Mutations in a minibinder designed against a putative Neisseriaceae prophage integrase

Target sequence: MIQGISQNHCKAYPQMPLNDRQIKAAKPADTGKKIKLFDGNSLYLEVTPAGGKIFRMRYRIDGKEKDFTIGKYPTVSLVEARQAAENARRMIAQGQDPNKAKQEAKAARQAALLNTFEHLAKQWYEDNLPRWKEHHAERIMRYLKNDVFPVIGEIPVNEIKVTHIKNLLDDIMARGVGFGSPSL

Starting binder, 70 residues: MSKEKRKKIIRFYMEMIEPILKDSADKKIEIVRNAPGLSPEEREKLVSAVPAIFRRLIREVREQEKKELS

Folding the sequences together gives this model.
């Protein structure tokens, strides 16, 4: 074991889990170095030189040691950090990397919330293009581009409301469009 | 504008918009179901919310359409 030790001795800190009082009282080192306060089971609080307090967990996967960032105190509580560390340990036991899983979850949430009507309409158009006659396909995209996208195309789909659709339809009808019977 | 012309216009654009909204919901559900970093509870919550929002939007637009054409 061990390691050397002289001036590098482990400090005689209590081996007890952290509590909120200790976390609130934790201050950055004047040396500009980060401080780590350990809670057990590889979970620790990192105190940055700027005074930020970040829960992290050290882990090993595929022979490599890595750190998993859980979140900042106090937005993430000590109880929440312990639960997140437990969840990450389960992922590691199943052969999953919790850092990669976190990035994929973030991307999935963003995709679910940020795709605009125009983006999704163009995907839908491309998916249907092989089924449609060329004349019909050109007609659909023309009406989307001229009448629909200017009103709702840039709106994220989850934010589209009835009023947006009503405004679209009212605008079309106010122009008095002599729009013929659309081919279905 | 006549009621029949208004109805034809509304039907044409809604028949274009509704499939796009439904396809969007299906694609978002698939992304959420395949994301490994979501908890089962968060996954279920997101999957349930997406179709409900679109169904409500479509229903409310159809209700307004009927009101305007009565």
């Amino acid at each position: 074991m061990i390691q050397g030790i002289s001036q590098n001795h482990c400090k005689a800190y209590p081996q007890m889990p952290l509590n909120d009082r200790q976390i609130k009282a934790a201050k950055p080192a004047d040396t500009g170095k980060k401080i780590k306060l350990f809670d057990g089971n590889s979970l620790y609080l990192e105190v940055t030189p700027a005074g930020g307090k970040i829960f992290r967990m050290r882990y090993r996967i595929d022979g490599k040691e890595k750190d998993f960032t859980i979140g900042k105190y106090p937005t993430v509580s000590l109880v929440e950090a312990r639960q997140a560390a437990e969840n990450a340990r389960r992922m590691i036991a199943q052969g999953q990397d919790p850092n990669k899983a976190k990035q994929e979850a973030k991307a999935a949430r963003q995709a679910a919330l940020l795709n605009t009507f125009e983006h999704l309409a163009k995907q839908w158009y491309e998916d249907n293009l092989p089924r449609w006659k060329e004349h019909h396909a050109e007609r659909i995209m023309r009406y989307l581009k001229n009448d629909v996208f200017p009103v709702i195309g840039e709106i994220p789909v989850n934010e589209i409301k009835v009023t947006h659709i009503k405004n679209l339809l009212d605008d079309i009808m106010a122009r008095g469009v002599g729009f013929g019977s659309p081919s279905l | 504008m006549s009621k029949e012309k208004r109805k034809k216009i509304i039907r044409f654009y809604m028949e274009m918009i509704e499939p796009i909204l439904k396809d969007s919901a299906d694609k978002k559900i698939e992304i959420v179901r395949n994301a490994p970093g979501l908890s089962p509870e968060e996954r279920e919550k997101l999957v349930s919310a997406v179709p409900a929002i679109f169904r409500r939007l479509i229903r409310e637009v159809r209700e307004q359409e009927k009101k305007e054409l009565s």

The site is largely helical and hydrophobic. The binder's first helix lies along target residues including Phe117, Trp124, Tyr143 and Met173, while its connecting loop and second helix reach Ala105, Arg109, Val157 and Ile165. All structures and changes in binding described here are predictions, not measurements. Each trial is compared with the parent sequence, the best design so far. Mutated residues are the binder's, and their contacts are the target's.

Trial 1 combines I9T, E42D and V61A. Ile9 rests on Met173, Glu42 forms a salt bridge with Arg109, and Val61 touches Ile165. Predicted binding is weaker. Thr9 moves to Gly178 and the Phe179 backbone, Ala61 keeps its contact, and Asp42 loses the bridge, perhaps because it is too short.

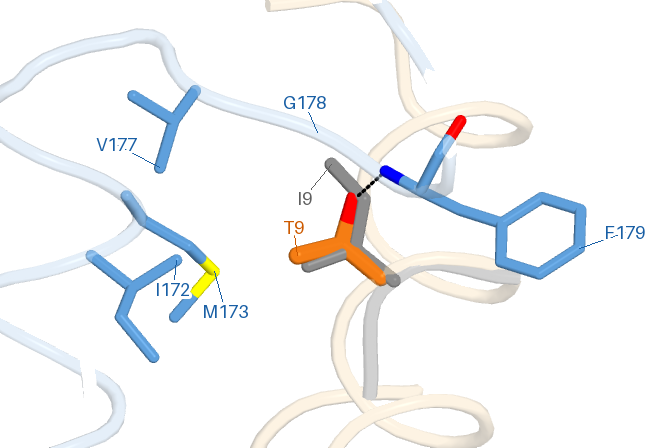
I9T near target Met173, Gly178 and Phe179, with the old side chain gray, the new one orange and target residues blue. In every panel, a dashed line is a polar contact in that particular model; only those that persist from model to model count as bonds in the text.

Trial 2 makes K5E, K8R, Y13F and D23N. In the first helix, Lys5 grazes Gly176, Lys8 has no stable partner, Tyr13 hydrogen-bonds to Asp147 and contacts Val148 and Ile172, and Asp23 lies against Trp124 near Asp127. The set is strongly disfavored by the calculation. No reliable complex emerges, so contacts cannot identify the cause.

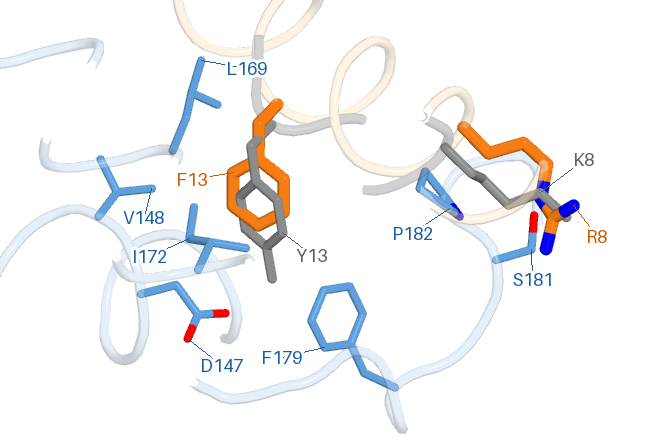
Y13F and K8R with target Asp147, Val148, Ile172 and Phe179.

Trial 3 introduces K27R, K28Q and A49Q. Lys27 pairs with Asp127, Lys28 touches Ala112 and Leu120 and hydrogen-bonds to the backbone of Ala111 and Ala112, and Ala49 has no regular contact. The variant outperforms by a wide margin in silico and becomes the parent sequence. Arg27 keeps the salt bridge and adds Gln123, Gln28 keeps the packing without the backbone bonds, and Gln49 brushes Leu113. Binder Asp23 also gains a hydrogen bond to Trp124. Arginine's broader charged group may help, but no mutation is isolated.

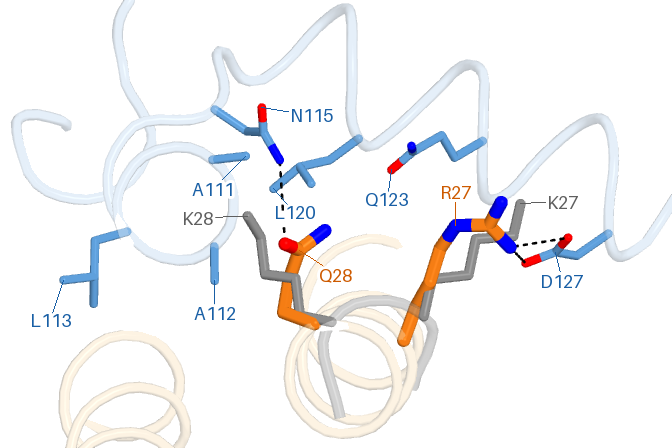
K28Q and K27R with target Ala112, Leu120, Gln123 and Asp127.

Trial 4 tests V50I, at a second-helix residue resting on Ala112. Predicted binding is essentially unchanged. Ile50 only skims Ala112, so the extra carbon apparently finds nothing to fill.

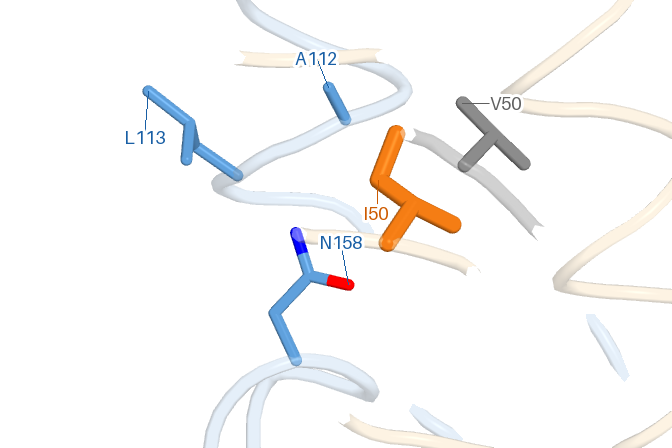
V50I beside target Ala112 and Leu113.

Trial 5 joins Y13F, Q28E, L38R and V61M. Tyr13 hydrogen-bonds to Asp147 and the Gly180 backbone, Gln28 touches Ala112 and Leu120, loop residue Leu38 meets Ala105, and Val61 meets Ile165. The calculation rates the variant about level with the parent sequence, which is retained. In a shifted pose, Phe13 adds Tyr143, Glu28 hydrogen-bonds to Asn115, Arg38 disengages and Met61 stays on Ile165. Gains and losses may cancel.

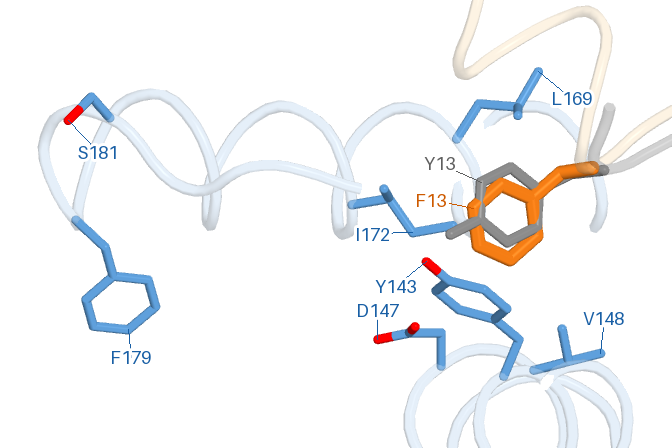
Y13F among target Tyr143, Asp147, Val148 and Ile172.

In trial 6, Q28L replaces the glutamine lying against Ala112 and Leu120. The result is a poorer predicted binder. Leu28 moves to Val157 and Asn158 as the pose shifts, and binder Ile17 leaves Phe117. A polar side chain here may help keep the helix in register.

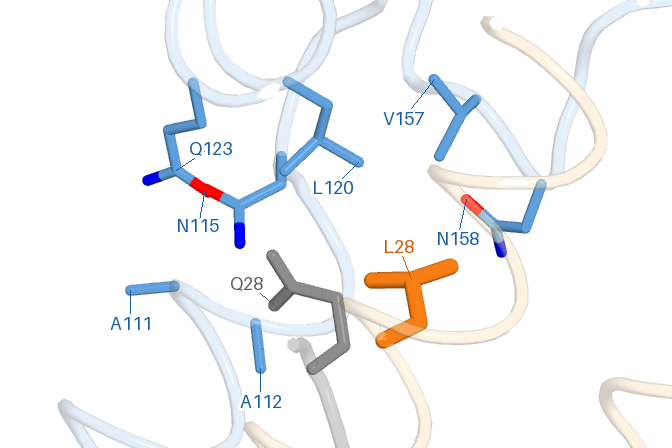
Q28L with target Ala112, Leu120, Val157 and Asn158.

Trial 7 comprises R6Y, M14F, I31M and V50E. Arg6 contacts Met173, Met14 lies on Ile165 and Leu169, Ile31 grazes Ala108, and Val50 touches Ala112. This combination underperforms in silico. The pose changes, with Tyr6 still on Met173, Met31 on Arg109, Glu50 on Leu113 and Phe14 without a lasting contact. A rigid ring may fit less well than flexible methionine.

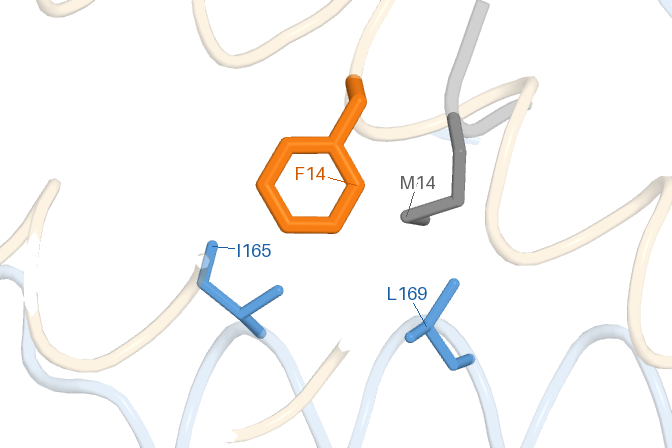
M14F near target Ile165 and Leu169.

Trial 8 makes M16I, I20V and Q49Y. Met16 contacts Tyr143 and Leu144, Ile20 sits among Phe117, Leu120, Ala121 and Trp124, and Gln49 brushes Leu113. Predicted binding is much weaker. The binder shifts, Ile16 exchanges Tyr143 for Trp124, Val20 loses Leu120, and Tyr49 finds no partner. Shorter side chains plausibly underfill this hydrophobic surface.

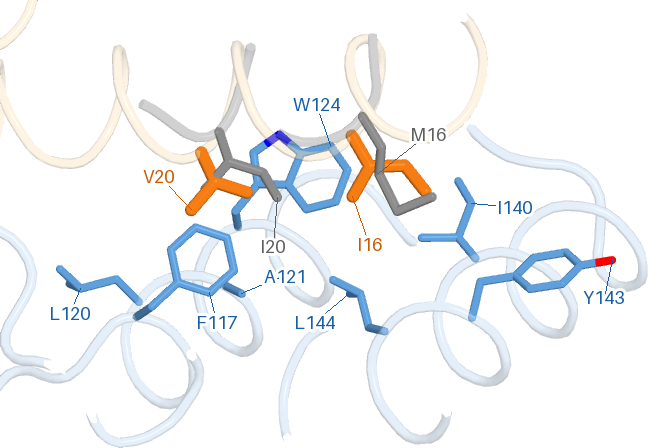
I20V and M16I with target Phe117, Leu120, Trp124, Tyr143 and Leu144.

Trial 9 brings together Y13N, L46W, Q49T and L57W. Tyr13 lies against Asp147, Val148 and Ile172, while in the second helix Leu46 meets Arg109, Gln49 skims Leu113 and Leu57 meets Ile160. The calculation heavily disfavors the variant and cannot place it with confidence. Losing the ring at 13 or crowding in bulky tryptophans could be responsible.

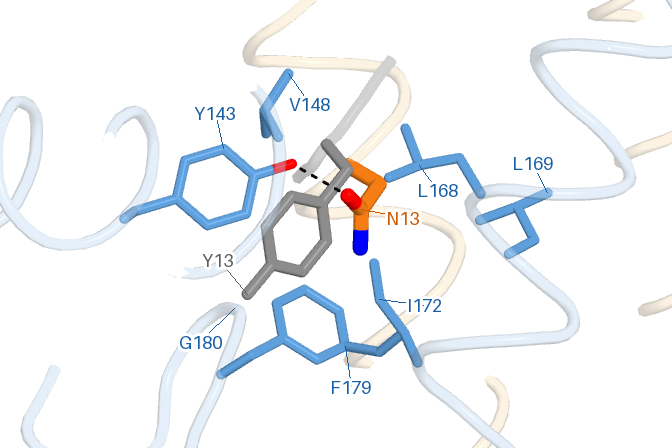
Y13N near target Tyr143, Val148 and Ile172.

Trial 10 applies R6N, I17V, L46K and R56D. Arg6 touches Met173, Ile17 touches Phe117, Leu46 touches Arg109, and Arg56 lies near the like-charged Lys161. The variant is a far poorer predicted binder. Asn6 and Val17 keep their partners in a displaced pose, while Lys46 and Asp56 have none. Lys46 may be repelled by Arg109.

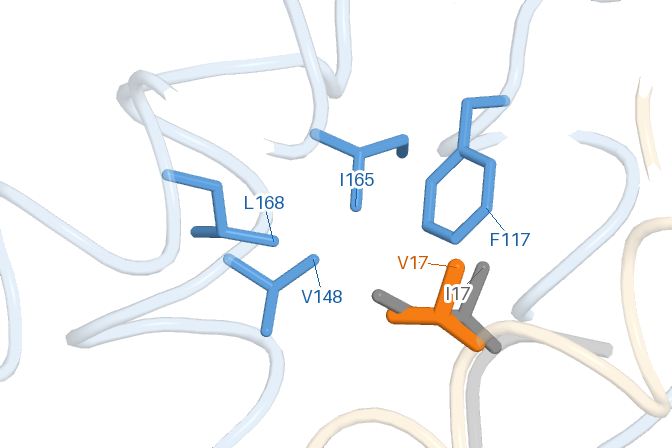
I17V near target Phe117 and Leu168.

Trial 11 combines F12R, I20P, R27K and Q28L. Phe12 contacts Tyr143 and Pro182, Ile20 occupies the Phe117 to Trp124 patch, Arg27 meets Gln123 and Asp127, and Gln28 meets Ala112 and Leu120. It underperforms badly in silico. Arg12 loses Pro182, Lys27 loses Gln123, and Pro20 and Leu28 both lose Leu120. A second proline, directly after binder Pro19, probably strains the helix.

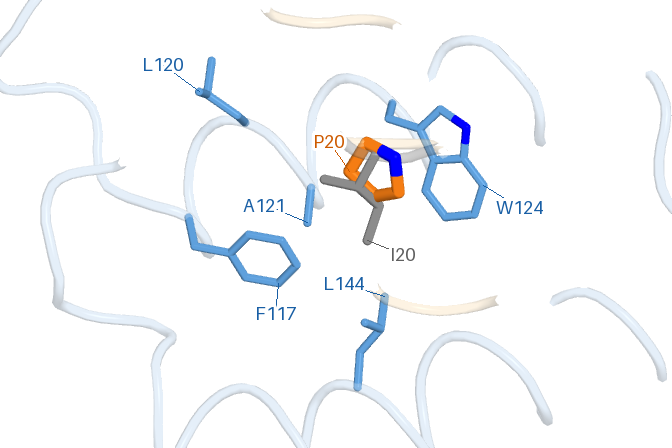
I20P with target Phe117, Leu120, Ala121 and Trp124.

Trial 12 introduces Y13L, D23G and R56N. Tyr13 and Asp23 hydrogen-bond to Asp147 and Trp124 respectively, and Arg56 is close to Lys161. Predicted binding weakens sharply. Leu13 leaves Asp147 and Val148 for Leu169 and Phe179, keeping Ile172, while Gly23 and Asn56 hold no contact. Leucine may not substitute for a ring, and glycine tends to loosen helices.

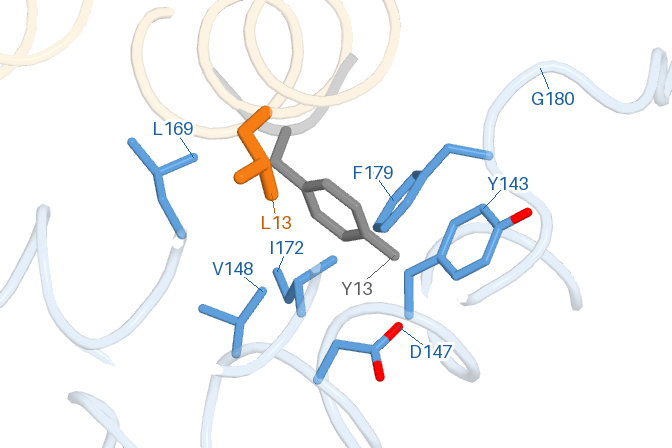
Y13L among target Asp147, Val148, Leu169, Ile172 and Phe179.

Trial 13 tests L57V, where leucine rests on Ile160. The mutation is disfavored by the calculation. Val57 touches Lys161 instead, and binder Ile53 and Phe54 lose Asn158 and Leu120. Valine seems too short to seat the second helix in the same way.

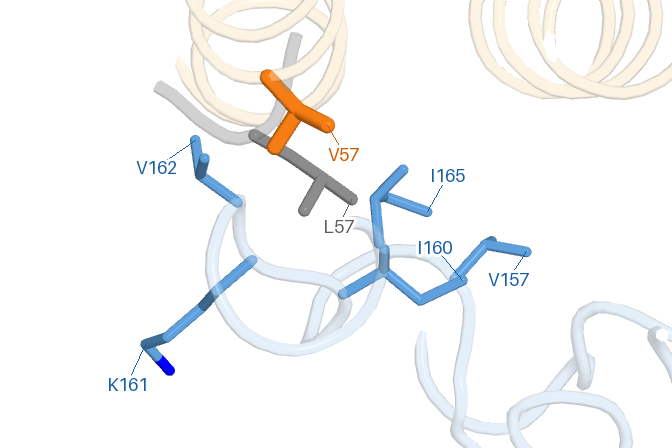
L57V beside target Ile160 and Lys161.

In trial 14, I17W enlarges a residue that contacts Phe117. Predicted binding is weaker. Trp17 additionally reaches Ile152, Ile165 and Leu168, but binder Leu21 comes off Phe117. The indole may be oversized, disturbing its neighbors despite the added contacts.

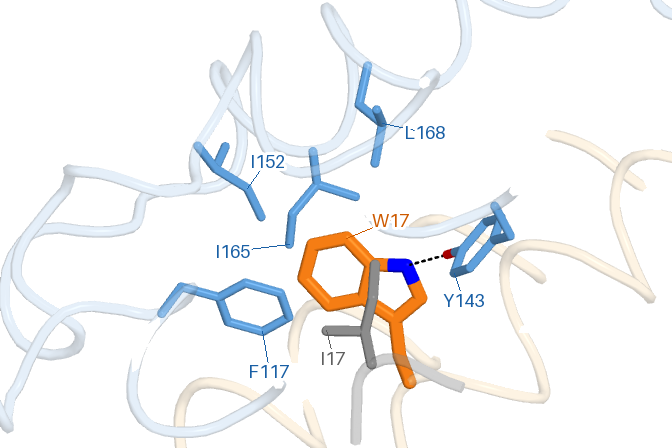
I17W with target Phe117, Ile152, Ile165 and Leu168.

Trial 15 makes Y13F alone, removing the hydroxyl from a residue hydrogen-bonded to Asp147 and the Gly180 backbone. The mutation is favored by the calculation and enters the parent sequence. Phe13 keeps its packing against Asp147, Val148 and Ile172 and adds Tyr143 and Phe179. In this mostly nonpolar pocket, ring packing appears to be worth more than the hydrogen bonds, a benefit that the accompanying mutations may have masked in trials 2 and 5.

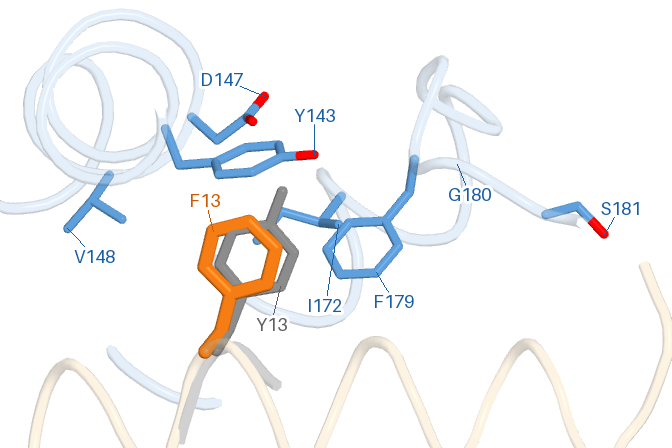
Y13F among target Tyr143, Asp147, Val148, Ile172 and Phe179.

Trial 16 joins K5L, P19D, D23N and P36K. Lys5 grazes Phe179, Pro19 grazes Trp124, Asp23 hydrogen-bonds to Trp124, and loop residue Pro36 touches Ala101 and Glu104. Predicted binding is stronger, and the mutations are kept. Leu5 skims Gly180 and Leu184, and Asp19 takes over the hydrogen bond while Asn23 stays against Trp124. Lys36 contacts Gln96 and Ala101, and its backbone hydrogen-bonds to Glu104 and the Ala105 backbone. Replacing prolines frees backbone amides, which may help both helix and loop, although individual contributions are unresolved.

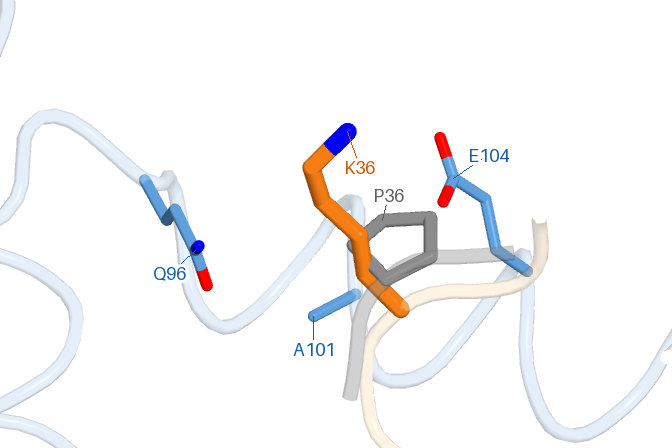
P36K with target Gln96, Ala101 and Glu104.

The best design carries K5L, Y13F, P19D, D23N, K27R, K28Q, P36K and A49Q. It is a much better predicted binder than the starting design, with a confidently modelled interface.

Final binder sequence: MSKELRKKIIRFFMEMIEDILKNSADRQIEIVRNAKGLSPEEREKLVSQVPAIFRRLIREVREQEKKELS

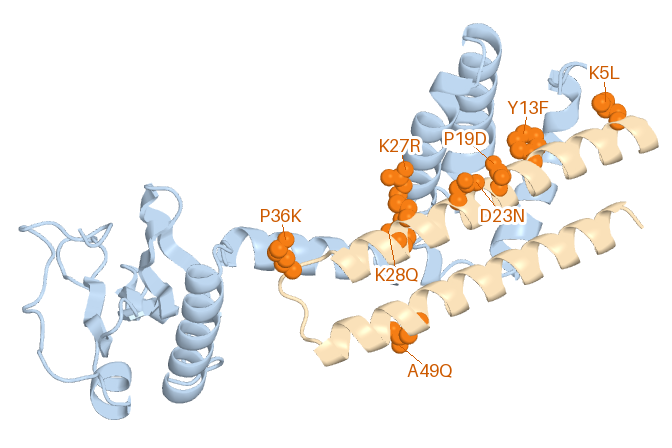
The final complex, with the target pale blue, the binder pale orange and side chains that differ from the start as orange spheres.

For this target, the predictions favor a first helix with a well-fitted hydrophobic face: phenylalanine at binder position 13 in the Tyr143, Val148 and Ile172 pocket, methionines at 14 and 16, and isoleucines at 17 and 20 against target Phe117. On the second helix they prefer leucine to valine at 57, against target Ile160. The favored polar contacts are Asp19 with target Trp124, Arg27 with Asp127, Glu42 with Arg109, and the backbone of residue 36 with Glu104 and Ala105, though none is tested alone. Single mutations argue against tryptophan at 17 and leucine in place of glutamine at 28. Combined mutations suggest, less firmly, avoiding nonaromatic residues at 13, shorter side chains at 16 and 20, proline or glycine within the first helix, and positive charge facing target Arg109.